Reading a nanobody interface on bacterial thioredoxin

The surface this nanobody covered in the models was mostly made of loops, with an exposed tryptophan beside the pair of cysteines that thioredoxin uses for redox chemistry. All structures and binding outcomes here were computed, so they are presumably sensible estimates, but none was measured.

Target, bacterial thioredoxin: MSNDAIELTTDNFEAEVLESDLPVVVDFWAEWCGPCKALSPLVDELAAEYDGQVKVGKVDIDSNTHLANEHRIQAVPTLIFFHKGHVLRRLTGNVSRSQLEEMFEQLVEVAEEDEA

Starting nanobody: QVQLVESGGGLVQTGDSLRLSCAASGRTSSIDVMGWFRQAPGKERELVAAIVVGDGITYYADFAKGRFTISRDNAKNMLYLRMSSLKPEDTAVYYCAAKVLYTYGGAVYLRSYWGQGTQVTVSS

Numbering runs sequentially along each chain, without an antibody numbering scheme. At the start, the binder's V33, K99, L101, V108 and L110 gathered around target W32, while its CDR3 loop ran along target Q74 to V76. Framework residues F37, E44, R45 and L47 covered the area around target D62, T65 and H66. Each round changed the running best, initially the starting nanobody, and was compared with it.

Round 1. Y109V was predicted to bind far worse. The binder's Y109, in CDR3, had rested against target A75, whereas the valine variant could not be placed on the target with confidence. A short, branched side chain may have covered this small hydrophobic spot less well than a broad ring. Tyrosine stayed.

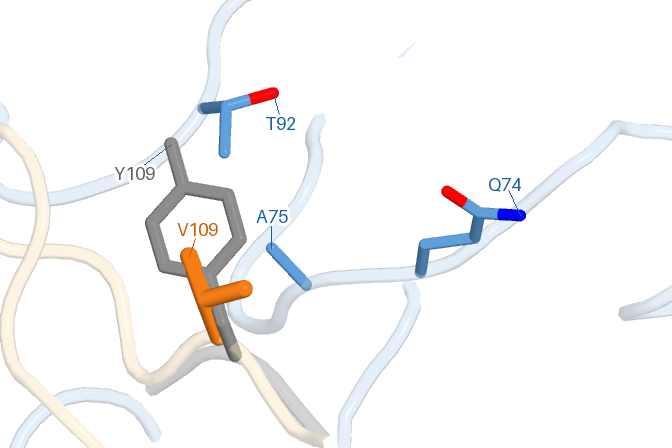
Y109V is shown near target Q74, A75 and T92, with the old side chain gray, the new one orange and target residues blue. Here and below, any dashes link polar atoms that lie close in one sampled model; some don't hold up in repeat predictions, and the text doesn't count them.

Round 2. G106S underperformed in silico and was dropped. This CDR3 glycine had only grazed target P35, P77, G93 and N94, and with serine the binding position became uncertain. Glycine allows backbone angles that other residues resist, so its value may have lain in shaping the loop.

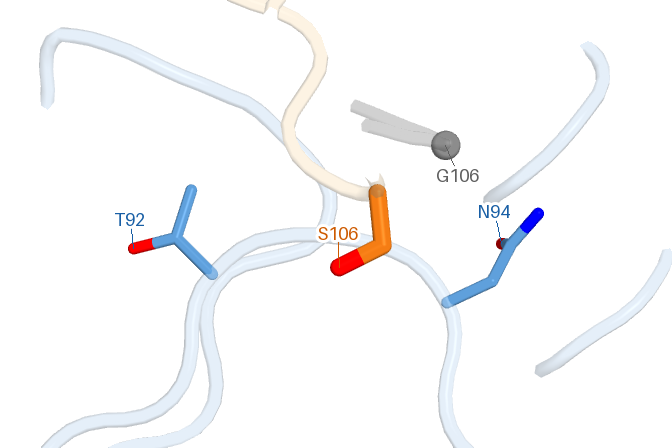
G106S is shown near target T92 and N94.

Round 3. Y59F+G106Y was computed to be strongly unfavorable. The binder's Y59, in CDR2, had leaned on target E31. The pair removed its hydroxyl and put a large ring at the lightly contacting glycine, leaving no dependable model of the complex. Either change could have been responsible, and neither was kept.

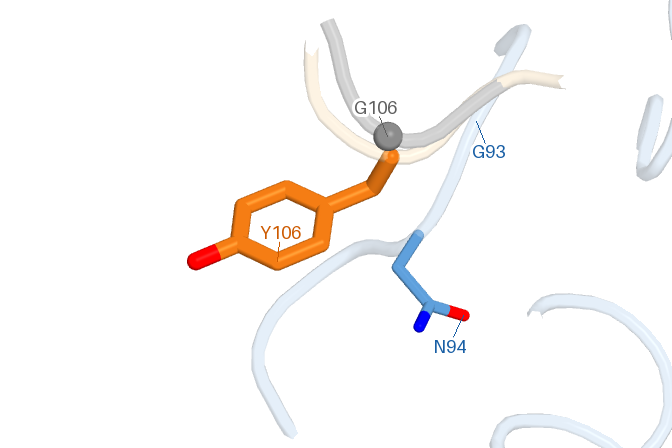
G106Y is shown near target G93 and N94.

Round 4. Y59D+G106I also fell far short of the running best in silico, and was discarded. Aspartate might have been repelled by target E31, where tyrosine had packed, and branched isoleucine might have strained the loop at 106. Without a reliable pose, both explanations remained conjecture.

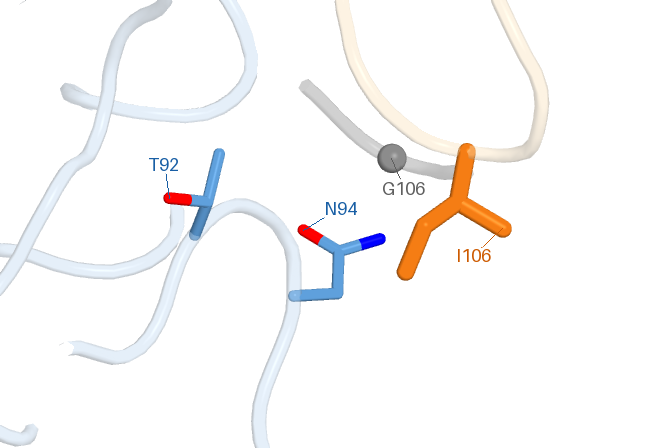
G106I is shown near target T92 and N94, with the variant laid onto the earlier design's pose.

Round 5. With A107S, predicted binding was much worse. The CDR3 alanine had sat against target T92, and serine yielded no convincing arrangement of the two proteins. A hydroxyl is costly to bury without a partner, which may explain why so small an addition mattered. Alanine was retained.

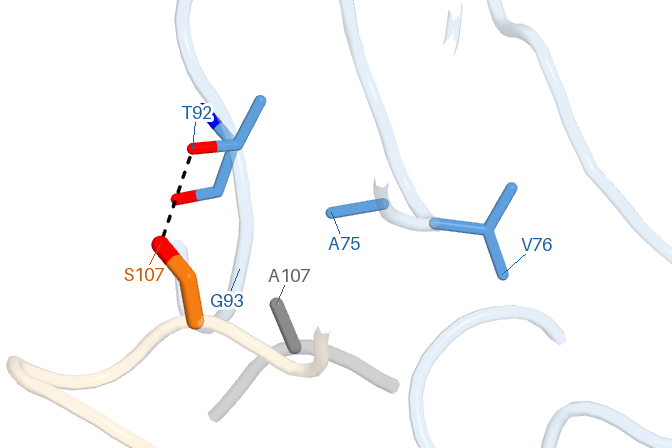
A107S is shown near target A75, V76, T92 and G93.

Round 6. G106D+Y109W underperformed heavily in silico and was set aside. It brought a charge to the glycine near target G93 and N94, and a larger ring to the tyrosine that had covered target A75. The variant did not dock reliably, so the effects of charge and bulk could not be separated.

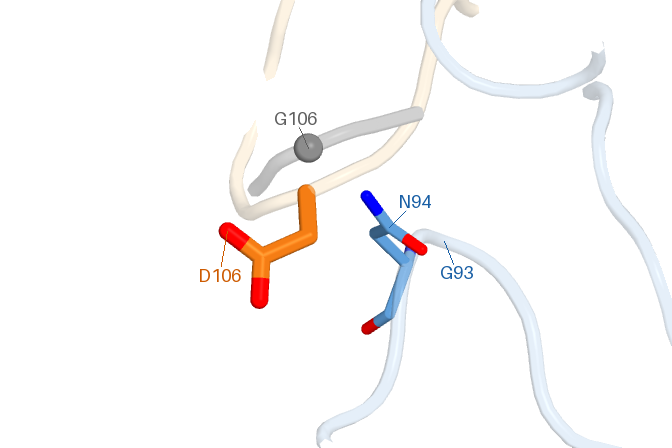
G106D is shown near target G93 and N94.

Round 7. V108T was computed to be highly unfavorable. The binder's V108 had nestled against target W32, C33 and P35, with its backbone hydrogen-bonded to that of V76. No trustworthy pose emerged for threonine. Since the two side chains have nearly the same shape, this patch probably preferred a methyl to a hydroxyl. Valine stayed.

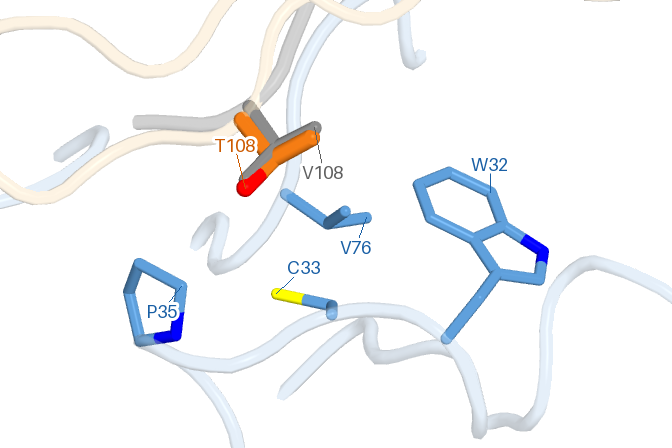
V108T is shown near target W32, C33, P35 and V76.

Round 8. K99F+A107S was predicted to bind much worse and was not kept. The binder's K99, in CDR3, had lain against target W32 and formed a salt bridge with D62, which phenylalanine cannot do. The new contacts were uncertain. Because A107S had already been damaging alone, the round said little about phenylalanine.

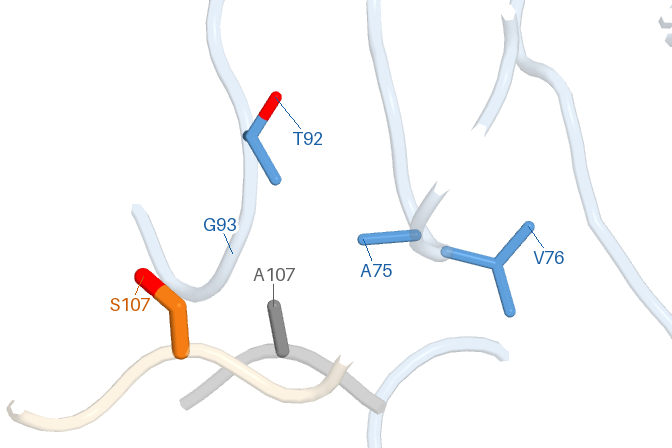
A107S is shown near target A75, V76, T92 and G93, with the variant laid onto the earlier design's pose.

Round 9. K99Y+A107L substantially underperformed in silico, leaving the running best unchanged. Tyrosine replaced the lysine that had engaged target W32 and D62, and leucine replaced the alanine on target T92. The complex could not be modelled with confidence. Crowding by leucine was plausible, but this pair alone could not establish it.

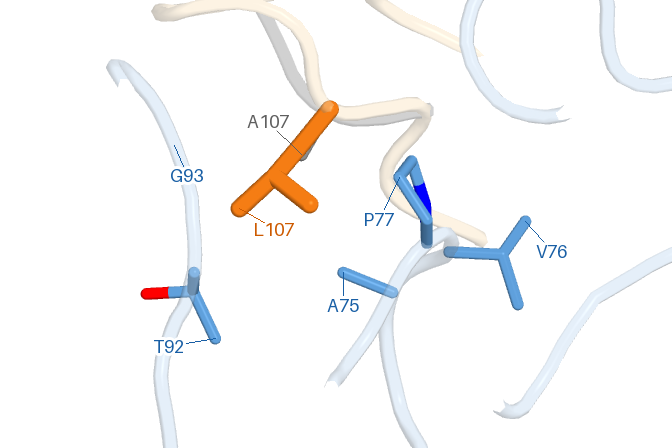
A107L is shown near target A75, V76, P77, T92 and G93.

Round 10. For L110G, the prediction was far worse binding, so leucine remained. This CDR3 residue had touched target W32 and Q74 and shared a backbone hydrogen bond with Q74. The glycine variant had no well-defined position on the target. Deleting the side chain presumably removed hydrophobic packing and loosened the backbone.

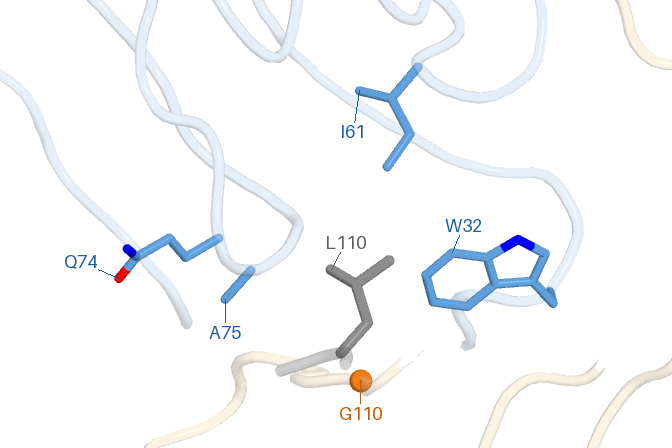
L110G is shown near target W32, I61, Q74 and A75.

Round 11. Y59P+Y109F was computed to be unfavorable and was dropped. The binder's tyrosines had contacted target E31 and A75, respectively, and no credible pose remained after their replacement. Proline could have distorted the backbone at 59, or the hydroxyl at 109 could have mattered, but neither change was tried alone.

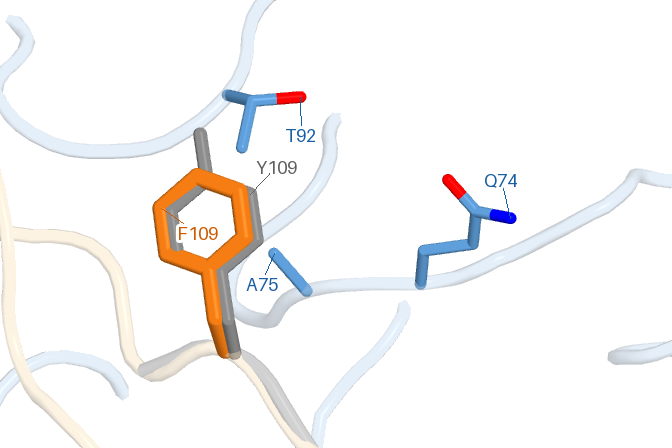
Y109F is shown near target Q74, A75 and T92.

Round 12. G106F+Y109S was predicted to bind far worse and was discarded. It added a ring where glycine had skimmed the target and removed the ring over target A75. Its placement was unresolved, though the result fitted the earlier setbacks from single changes at both positions.

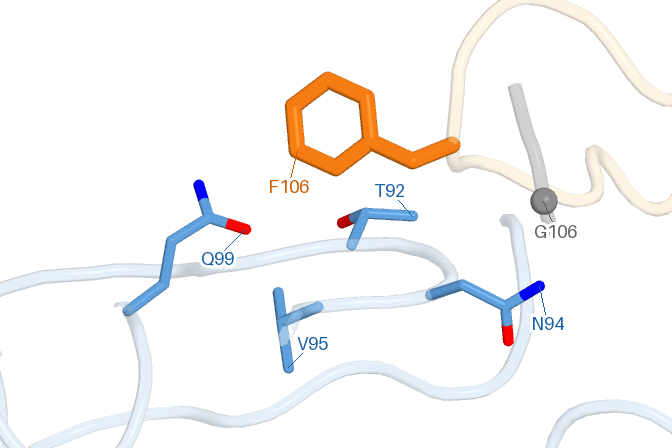
G106F is shown near target T92, N94, V95 and Q99.

Round 13. L101W+A107Q underperformed in silico by a wide margin, and the starting nanobody remained the running best. In CDR3, L101 had packed against target W32 and A107 against T92. Both replacements were larger and might have crowded the interface, but there was no reliable structure in which to check.

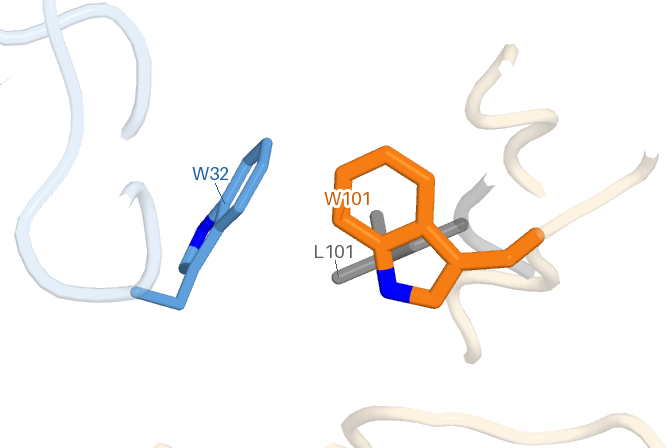
L101W is shown near target W32, with the variant laid onto the earlier design's pose.

Round 14. K99Y was predicted to bind better and became the running best. Tyrosine kept the contact with target W32 and exchanged the salt bridge to D62 for a hydrogen bond, although the binder's L110 lost its packing on target Q74. A ring tipped with a hydroxyl seemed to suit a site between a tryptophan and a carboxylate. The result also pointed to A107L as the liability in round 9.

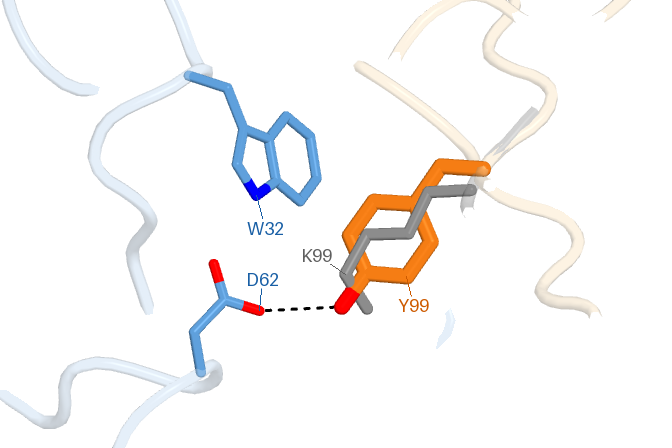
K99Y is shown near target W32 and D62.

Round 15. G54S+L110F far outperformed the running best in silico, and both changes were carried forward. In the running best, L110 had packed only on target W32. Phenylalanine also reached I61, Q74 and A75 and made a backbone hydrogen bond with Q74, while the binder's E44 gained a hydrogen bond to the backbone of target T65. Position 54, in CDR2, had no lasting target contact before or after. Fuller hydrophobic packing at 110 was the likelier explanation, consistent with the setback from glycine there, but neither change was isolated.

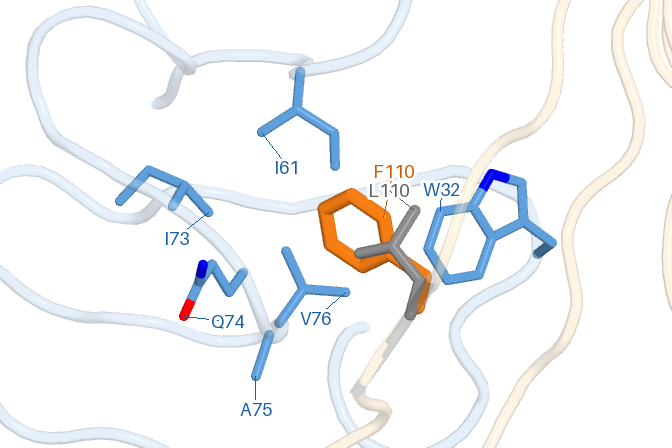
L110F is shown near target W32, I61, I73, Q74, A75 and V76.

Round 16. A107P was computed to be strongly unfavorable, so alanine stayed. Proline kept the contact with target T92 and added G93, and the binder's F110 now touched target V76. However, the backbone hydrogen bond between binder G105 and target N94 disappeared. The rigid ring may have shifted the loop at a cost that extra packing could not repay. Together with the serine, leucine and glutamine variants, this suggested a site closely fitted to alanine.

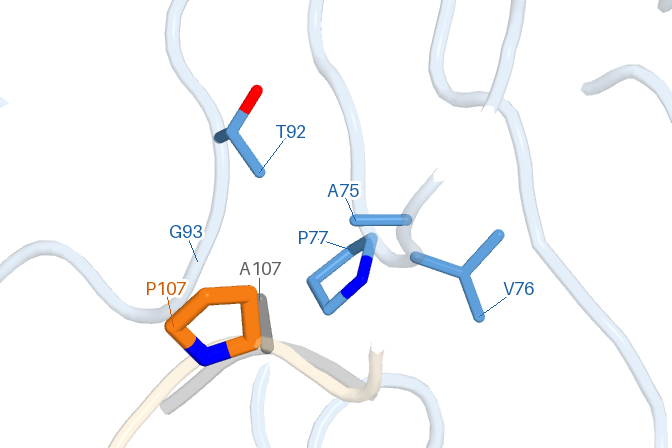
A107P is shown near target A75, V76, P77, T92 and G93.

Round 17. R111H+S112L was predicted to bind better and was kept. Neither CDR3 position made a steady target contact before or after, though framework F37 regained its packing against target T65. An indirect effect on the loop was possible, but the contacts did not explain the gain or show which change supplied it.

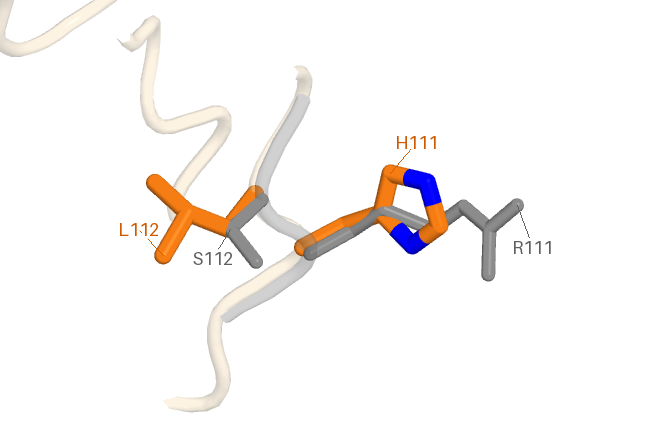
R111H+S112L is shown with no target residue close enough to be drawn.

The overall best was G54S+K99Y+L110F+R111H+S112L. It was predicted to bind far better than the starting nanobody, with a confidently modelled interface.

Final nanobody: QVQLVESGGGLVQTGDSLRLSCAASGRTSSIDVMGWFRQAPGKERELVAAIVVSDGITYYADFAKGRFTISRDNAKNMLYLRMSSLKPEDTAVYYCAAYVLYTYGGAVYFHLYWGQGTQVTVSS

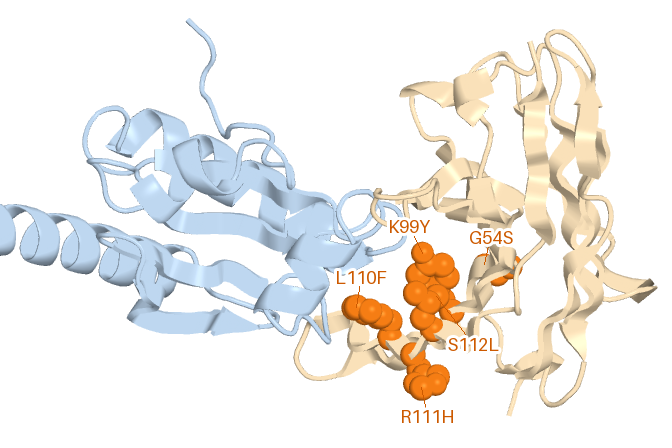
The whole final complex is shown with the target pale blue, the binder pale orange and side chains that differ from the start as orange spheres.

For this target, the predictions favored a largely hydrophobic enclosure of W32, formed by binder V33, Y99, L101, V108 and F110. Position 108 suited a compact nonpolar side chain against target C33 and P35. Position 99 suited a ring that could hydrogen-bond to target D62, and the best design had a large nonpolar ring at 110, reaching target I61 and I73 to A75. Backbone hydrogen bonds joined binder G105, V108 and F110 to target N94, V76 and Q74, respectively. The framework covered target D62 to H66, and binder Y59, never changed alone, hydrogen-bonded to target K37 and the backbone of E31.

The predictions also favored keeping the binder's glycine at 106, alanine at 107 and tyrosine at 109. They argued against adding side chains at 106, bulk or proline at 107, hydroxyls at 107 or 108, and smaller side chains in place of those at 109 or 110.